# Fitting a minibinder to a DUF4258 domain-containing protein

The surface that the binder covered lay across a helix and the neighbouring strands of a DUF4258 domain-containing protein from Oceanithermus sp. The helical side was rich in basic residues, while the strands mixed arginines with nonpolar and aromatic side chains.

The target sequence: MTRTVKIRYTKHALRRMRERKISKGQVALALREPDHLYRDMGLQVAERKTDRGNILRVYFREENGVETVVLVITVYRTRRWGKGRMKR

The starting minibinder, 92 residues long: MSAEEEAERRLRAVEELLGDELEGVIIMFMPSASRESRRILRRLLEKIEKGRPFSKEDLEALLAILEENVGKVEDPEEAREVIERIRAILAD

All structures and binding outcomes here were computed, not measured. Each candidate was built on the best design so far, which we will call the reference. At first that was the starting design, which had no reliable predicted pose.

## Candidate 1: E23D and D75E

We began by shortening Glu23 in the binder's second helix and lengthening Asp75 in a loop. Neither had contacts that could be assigned. Against the reference, the pair was predicted to leave a poorer binder, and it was dropped. There was still no dependable pose to explain why.

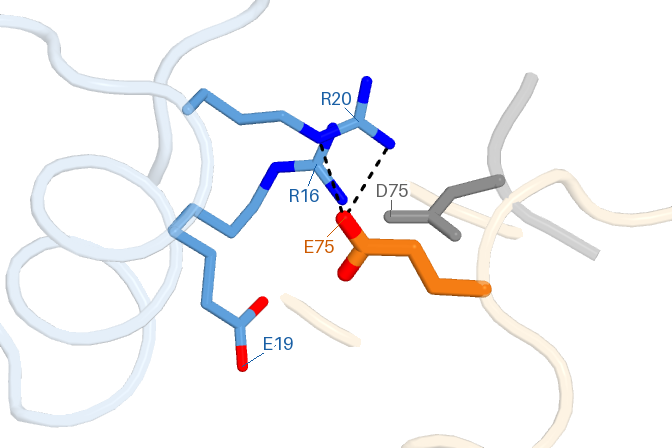
D75E near target Arg16, Glu19 and Arg20, with the old side chain gray, the new one orange and target residues blue. These views use one predicted model apiece and draw its polar contacts as dashes; the discussion ignores those that don't recur across predictions.

## Candidate 2: D20H and E46R

Next, Asp20 in the binder's first helix became histidine, and Glu46 in its third became arginine. Again, neither had defined contacts. Put simply, the model had this binder sticking far more tightly, and it became the reference.

A pose emerged, with His20 resting on the target's Arg61, Leu71 and Ile73, while Arg46 made no lasting contact. Histidine may have suited that partly nonpolar patch better than a charged aspartate, though the credit belonged to the pair.

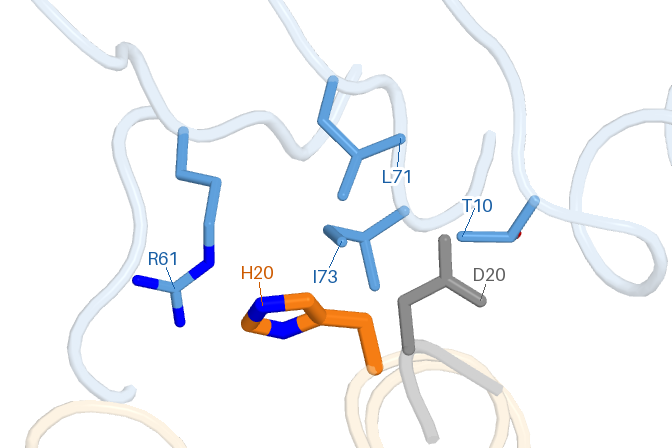
D20H with target Thr10, Arg61, Leu71 and Ile73, the old binder laid onto the new pose.

## Candidate 3: H20F and F54L

Here phenylalanine replaced the binder's His20, which lay on target Arg61, Leu71 and Ile73. Leucine replaced Phe54, a loop residue with no steady partner. The predicted interaction was severely undermined, and the reference stayed. No clear pose survived. Phenylalanine lacks histidine's polar nitrogens, but shrinking Phe54 might also have disturbed the binder's own packing.

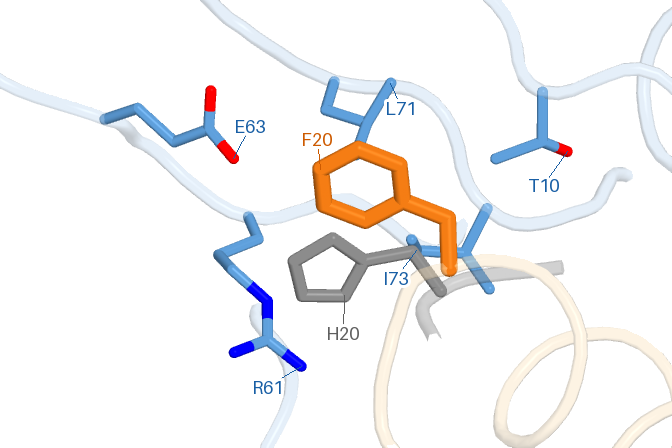
H20F with target Thr10, Arg61, Glu63, Leu71 and Ile73.

## Candidate 4: H20F and E21D

The same histidine swap came with a shortening of the binder's loop residue Glu21, which lay against target Thr10 and Lys11 and hydrogen-bonded to the backbone of Lys11 and His12. With both in the sequence, expected affinity was much lower, and neither was kept. The pose was lost again, casting suspicion on the shared H20F without isolating it.

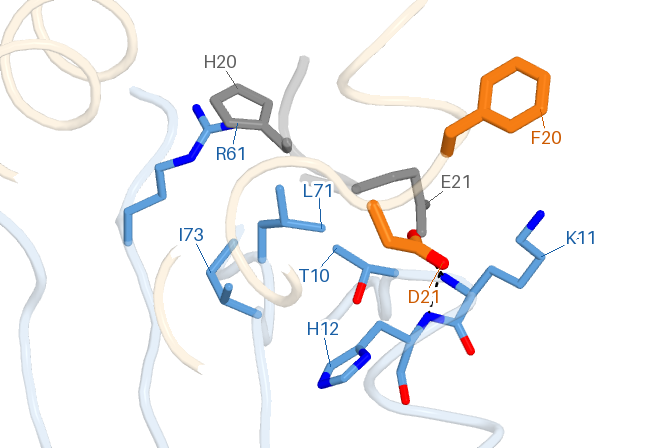
E21D and H20F with target Thr10, Lys11, His12, Arg61, Leu71 and Ile73.

## Candidate 5: E21G and V25Q

This candidate removed the Glu21 side chain, the binder's link to target Thr10, Lys11 and His12. It also put glutamine at Val25, which grazed His12 from the second helix. The mutations greatly improved predicted binding, giving us a new reference.

Gly21 and Gln25 only brushed His12, so the interesting changes lay elsewhere. The binder's Ile27 gained target Leu43, and its Met28 gained Arg16 and Tyr76. Meanwhile its His20 left Arg61 and Leu71, and its Gly24 lost a backbone hydrogen bond to His12. Releasing the loop may have let the second helix settle into better nonpolar packing.

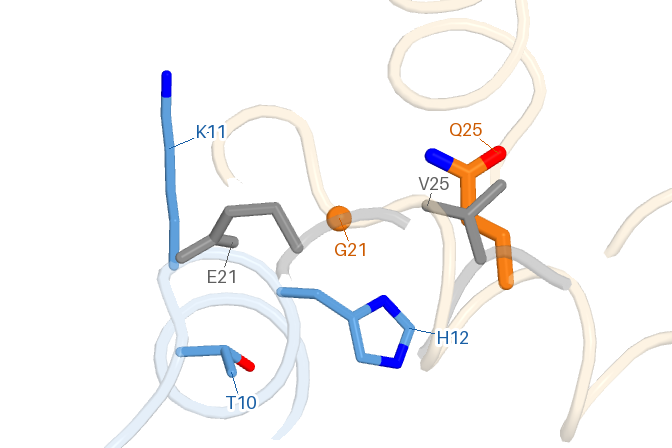
E21G and V25Q with target Thr10, Lys11 and His12.

## Candidate 6: D75E and E78Y

The binder's Asp75 formed a salt bridge with target Arg15, close to the like-charged Glu19. Glu78, in its fifth helix, hydrogen-bonded to His12 and leaned on His12 and Arg15. With glutamate and tyrosine installed, the binder was modelled as far inferior and set aside. It had no settled pose. Tyrosine removed a charge beside Arg15, and the longer acid may have strayed toward Glu19.

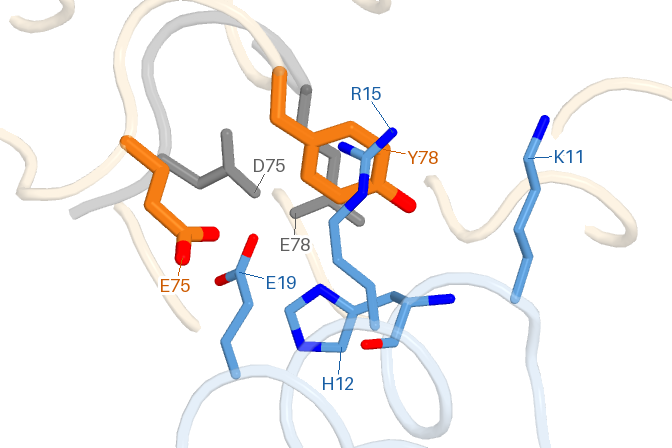
E78Y and D75E laid onto the earlier pose, with target Lys11, His12, Arg15 and Glu19.

## Candidate 7: G21D and E49A

Aspartate replaced the binder's Gly21, which skimmed target His12, and alanine replaced Glu49, the third helix's salt-bridge partner for Arg39. Compared with the reference, this was predicted to be a much poorer binder, so it went no further.

Asp21 lay against target Lys11 and His12 and hydrogen-bonded to their backbone, while Ala49 merely grazed Arg61. The binder's Gly24 regained its bond to His12, and Met28 reached Thr74. However, the Arg39 bridge was gone, Ile27 lost Leu43, and Glu78 stopped packing on His12 and Arg15. The new hydrogen bonds apparently did not repay those losses.

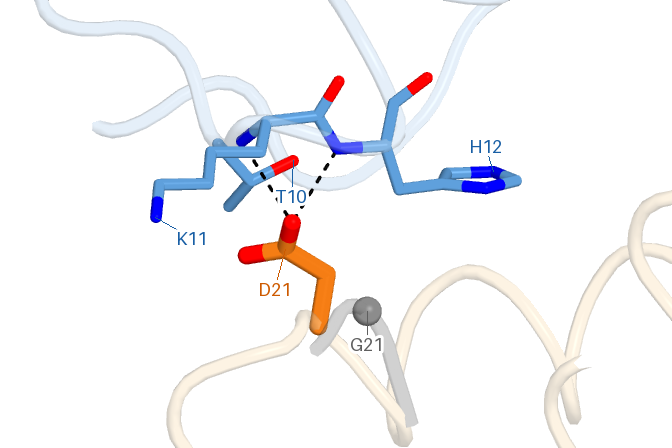
G21D with target Thr10, Lys11 and His12.

## Candidate 8: L17E and H20F

Both mutations fell in the binder's first helix, where neither Leu17 nor, by now, His20 held steadily to the target. In short, the binder was expected to stick far less tightly, and the reference stood. No trustworthy pose remained, which the old contacts did not explain.

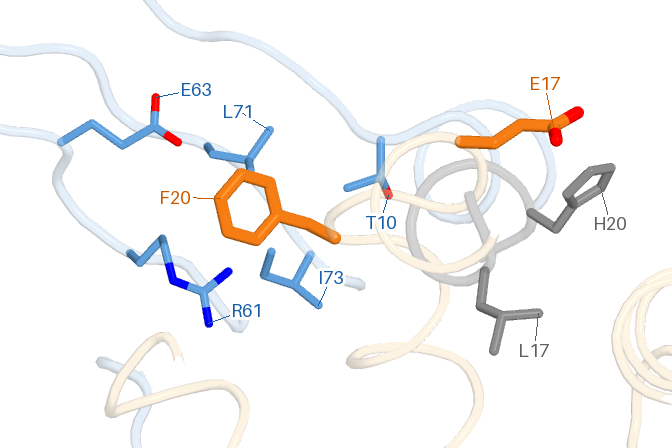
H20F and L17E laid onto the earlier pose, with target Thr10, Arg61, Glu63, Leu71 and Ile73.

## Candidate 9: L17E and Q25V

The binder's Leu17, without a stable partner, again became glutamate, while Gln25, lightly touching target His12, reverted to valine. These mutations badly undermined the computed interaction and were discarded.

Glu17 made a backbone hydrogen bond to target Lys11, and Val25 still grazed His12. The binder's Asp75 and Glu78 gained salt bridges to Arg20 and Arg16, respectively, but its Arg85 approached the like-charged Arg15. Ile27 lost Leu43, and Met28 lost Arg16 and Tyr76. This suggested that extra salt bridges could not replace the second helix's packing.

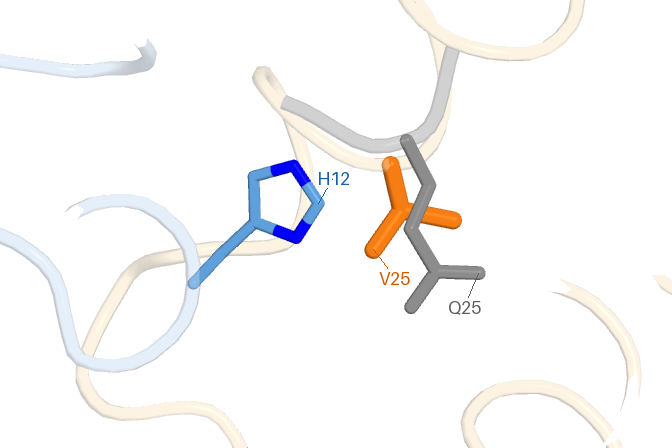
Q25V with target His12.

## Candidate 10: H20F and L45V

Phenylalanine again replaced the binder's unengaged His20, and valine replaced Leu45, which rested on target Met41 from the third helix. Once both were in place, predicted affinity fell steeply, and we kept the reference. The pose dissolved. Valine is shorter and less comfortable in a helix, but H20F clouded any attribution.

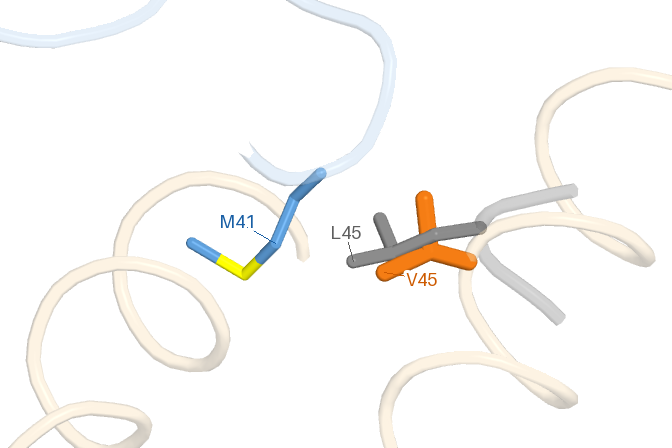
L45V with target Met41.

## Candidate 11: Q25V and L45V

Now valine replaced both the binder's Gln25, at the edge of target His12, and its Leu45, against Met41. The pair sharply weakened predicted binding and was not retained. No firm pose appeared. Q25V had kept one alongside L17E, hinting that the shorter reach toward Met41 added to the damage.

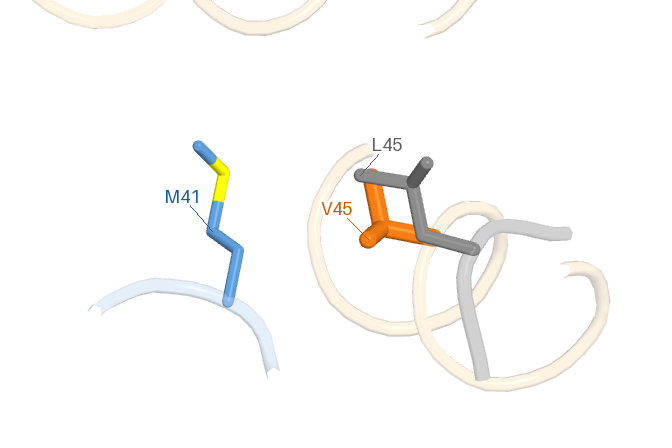
L45V beside target Met41.

## Candidate 12: I27T and E74L

The binder's Ile27 nestled among target Met41, Leu43, Tyr59 and Thr74, and its loop residue Glu74 bridged Arg16 and Arg20. Carrying threonine and leucine there, the binder was computed to be far inferior and was left behind. It lacked a convincing pose, plausibly because a polar group now faced a greasy patch and a greasy group faced two charges.

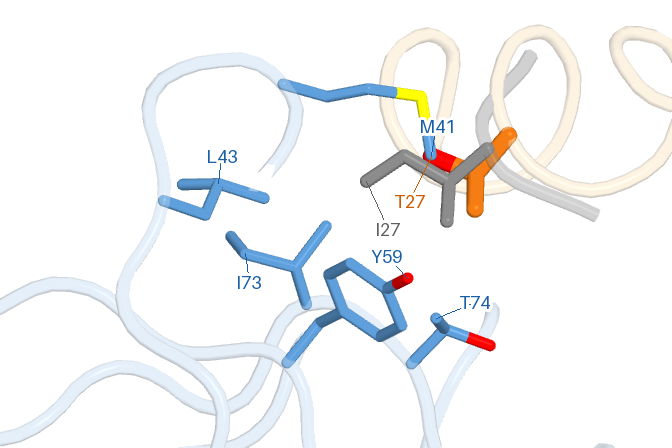
I27T laid onto the earlier pose, with target Met41, Leu43, Tyr59, Ile73 and Thr74.

## Candidate 13: G24Y and L45Y

Tyrosines replaced the binder's Gly24, which skimmed target His12, Ile73 and Thr74 from the second helix, and Leu45, which lay on Met41. Set against the reference, the prediction was a far poorer binder, and neither was adopted. The pose was gone. Where even glycine approached the target, there was probably little room for a ring.

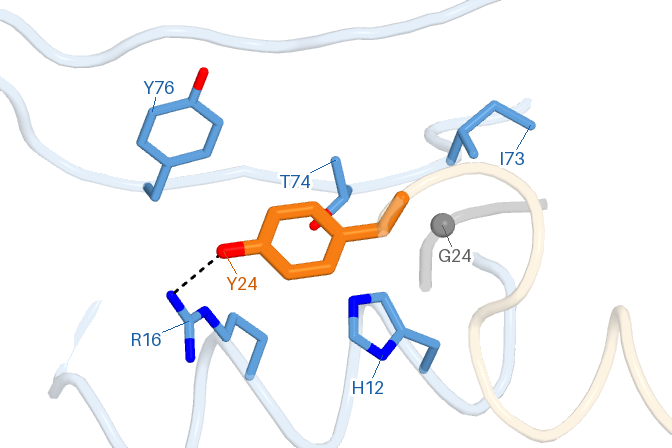
G24Y with target His12, Arg16, Ile73, Thr74 and Tyr76.

## Candidate 14: E23D and E77Y

Aspartate replaced the binder's Glu23, which bridged to target Arg61 and lay on Ile73. Tyrosine replaced Glu77, which brushed Arg15 from the fifth helix. Simply put, the modelled grip was much looser, so the reference held. No pose could be trusted. Aspartate may have been too short to serve both partners, while tyrosine removed an acid near the basic helix.

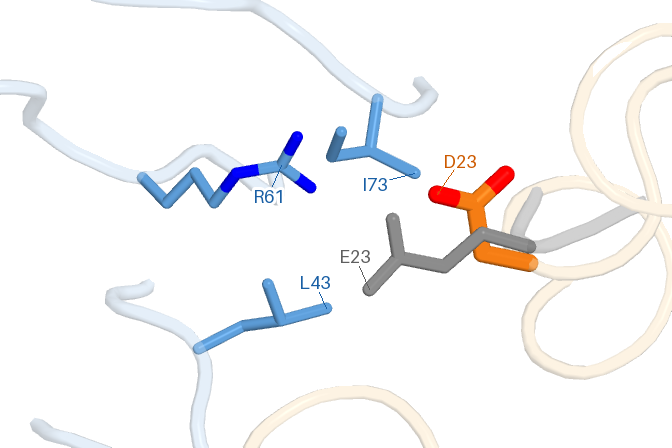
E23D with target Leu43, Arg61 and Ile73.

## Candidate 15: D75E and E78S

We returned to the binder's Asp75, paired with target Arg15, and Glu78, against His12 and Arg15, this time with glutamate and serine. The predicted interaction was heavily undermined, and the pair was rejected. No stable pose was found. Small serine, like bulky tyrosine, lacked the charge, although both had come with D75E.

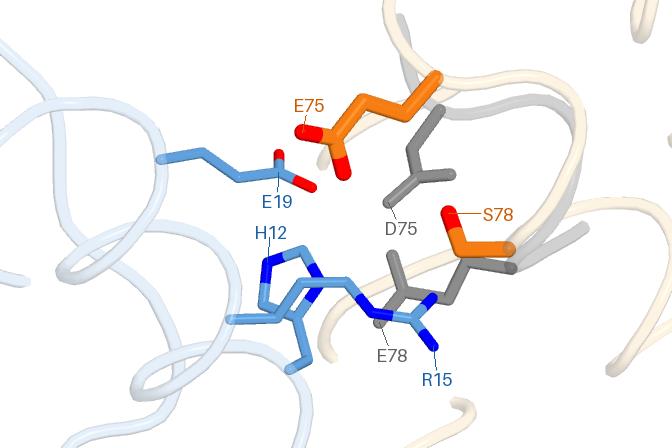
D75E and E78S laid onto the earlier pose, with target His12, Arg15 and Glu19.

## Candidate 16: I27A and G51P

Alanine replaced the binder's Ile27, seated on target Met41, Leu43, Tyr59 and Thr74, and proline replaced Gly51, a loop residue with no regular contact. With these in, computed affinity was far lower, and the reference remained. The pose vanished. Alanine, like threonine, probably underfilled the patch, though proline could also have strained the loop.

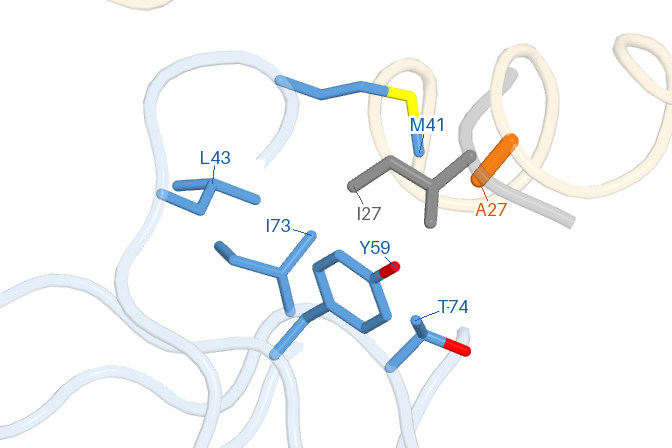
I27A laid onto the earlier pose, with target Met41, Leu43, Tyr59, Ile73 and Thr74.

## Candidate 17: G21K and Q25M

The binder's Gly21 and Gln25, each just touching target His12, became lysine and methionine. This weakened modelled binding drastically, and both were abandoned. No definite pose remained. Such light contacts explained little, but lysine may have cost the loop flexibility while bringing positive charge to a basic surface.

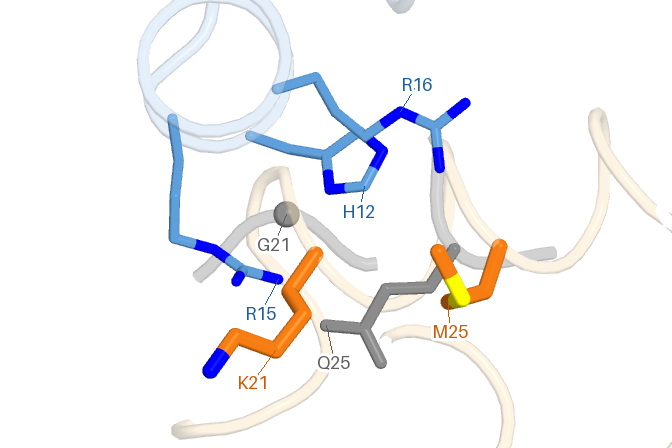
G21K and Q25M with target His12, Arg15 and Arg16.

## Candidate 18: E74S and E78K

Serine replaced the binder's Glu74, the partner of target Arg16 and Arg20, and lysine replaced Glu78, beside His12 and Arg15. So equipped, the binder was predicted to be greatly inferior and was not carried forward. It had no credible pose. Removing two acids and adding a base probably turned attraction toward repulsion.

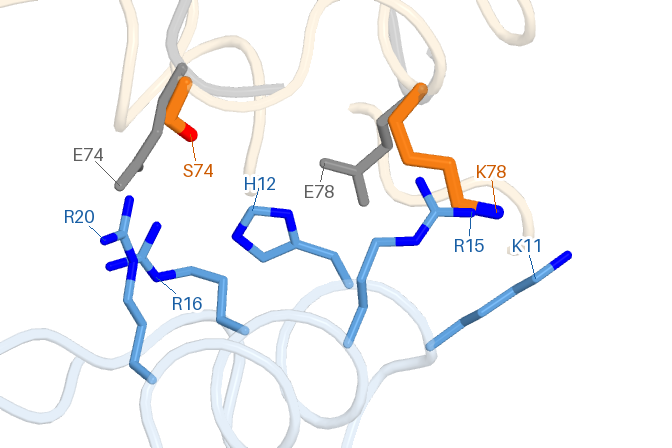
E78K and E74S laid onto the earlier pose, with target Lys11, His12, Arg15, Arg16 and Arg20.

## Candidate 19: G21D and E78P

Aspartate replaced the binder's Gly21, near target His12, and proline replaced Glu78, which engaged His12 and Arg15. Relative to the reference, the expected result was a much poorer binder, and it was passed over. The pose was lost. Proline could not supply glutamate's charge or hydrogen bond and may have distorted the helix, but G21D could have contributed too.

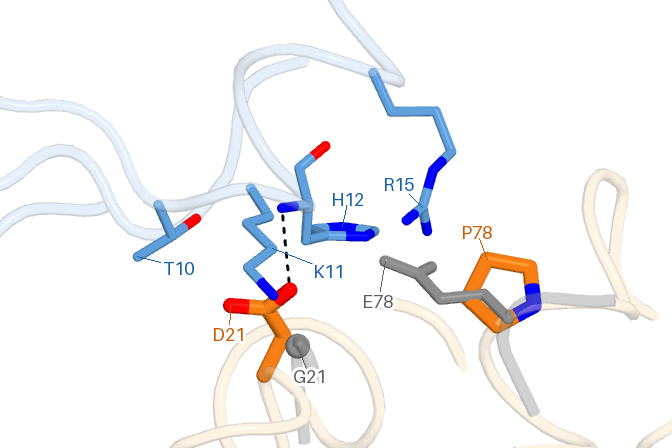
E78P and G21D with target Thr10, Lys11, His12 and Arg15.

## What this target wanted

The best design was candidate 5, carrying D20H, E21G, V25Q and E46R. It had a confidently modelled interface and far better predicted binding than the start.

Its sequence: MSAEEEAERRLRAVEELLGHGLEGQIIMFMPSASRESRRILRRLLRKIEKGRPFSKEDLEALLAILEENVGKVEDPEEAREVIERIRAILAD

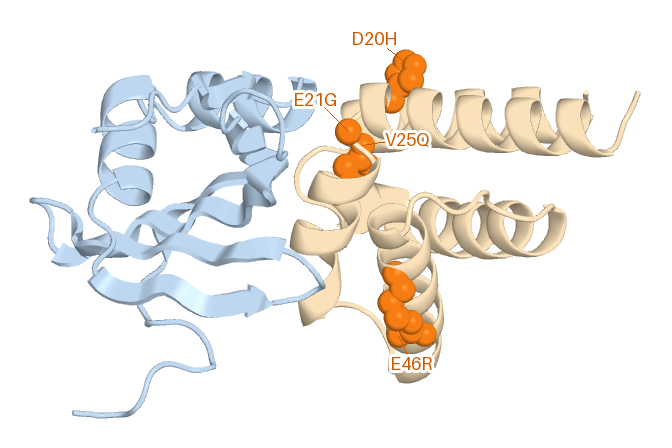
The whole final complex, with the target pale blue, the binder pale orange and side chains that differ from the start as orange spheres.

The predictions favored a nonpolar centre. The binder's Ile27 covered target Met41, Leu43, Tyr59 and Thr74, its Met28 lay on Arg16 and Tyr76, and its Met30 and Leu45 met Met41. Around that centre, they favored binder acids facing target arginines: Glu23 with Arg61, Glu49 with Arg39, Glu74 with Arg16 and Arg20, and Asp75 and Glu81 with Arg15. Glu78 added a hydrogen bond to His12 and packed against Arg15.

They also favored glycine at binder positions 21 and 24, histidine at 20 and glutamine at 25, despite little direct contact. Because mutations always came in pairs, each single preference remained an inference. The predictions argued against shrinking Ile27, resizing Leu45, crowding Gly24, placing phenylalanine at 20, removing the acids or changing their reach, and gaining polar contacts at the expense of the second helix's packing.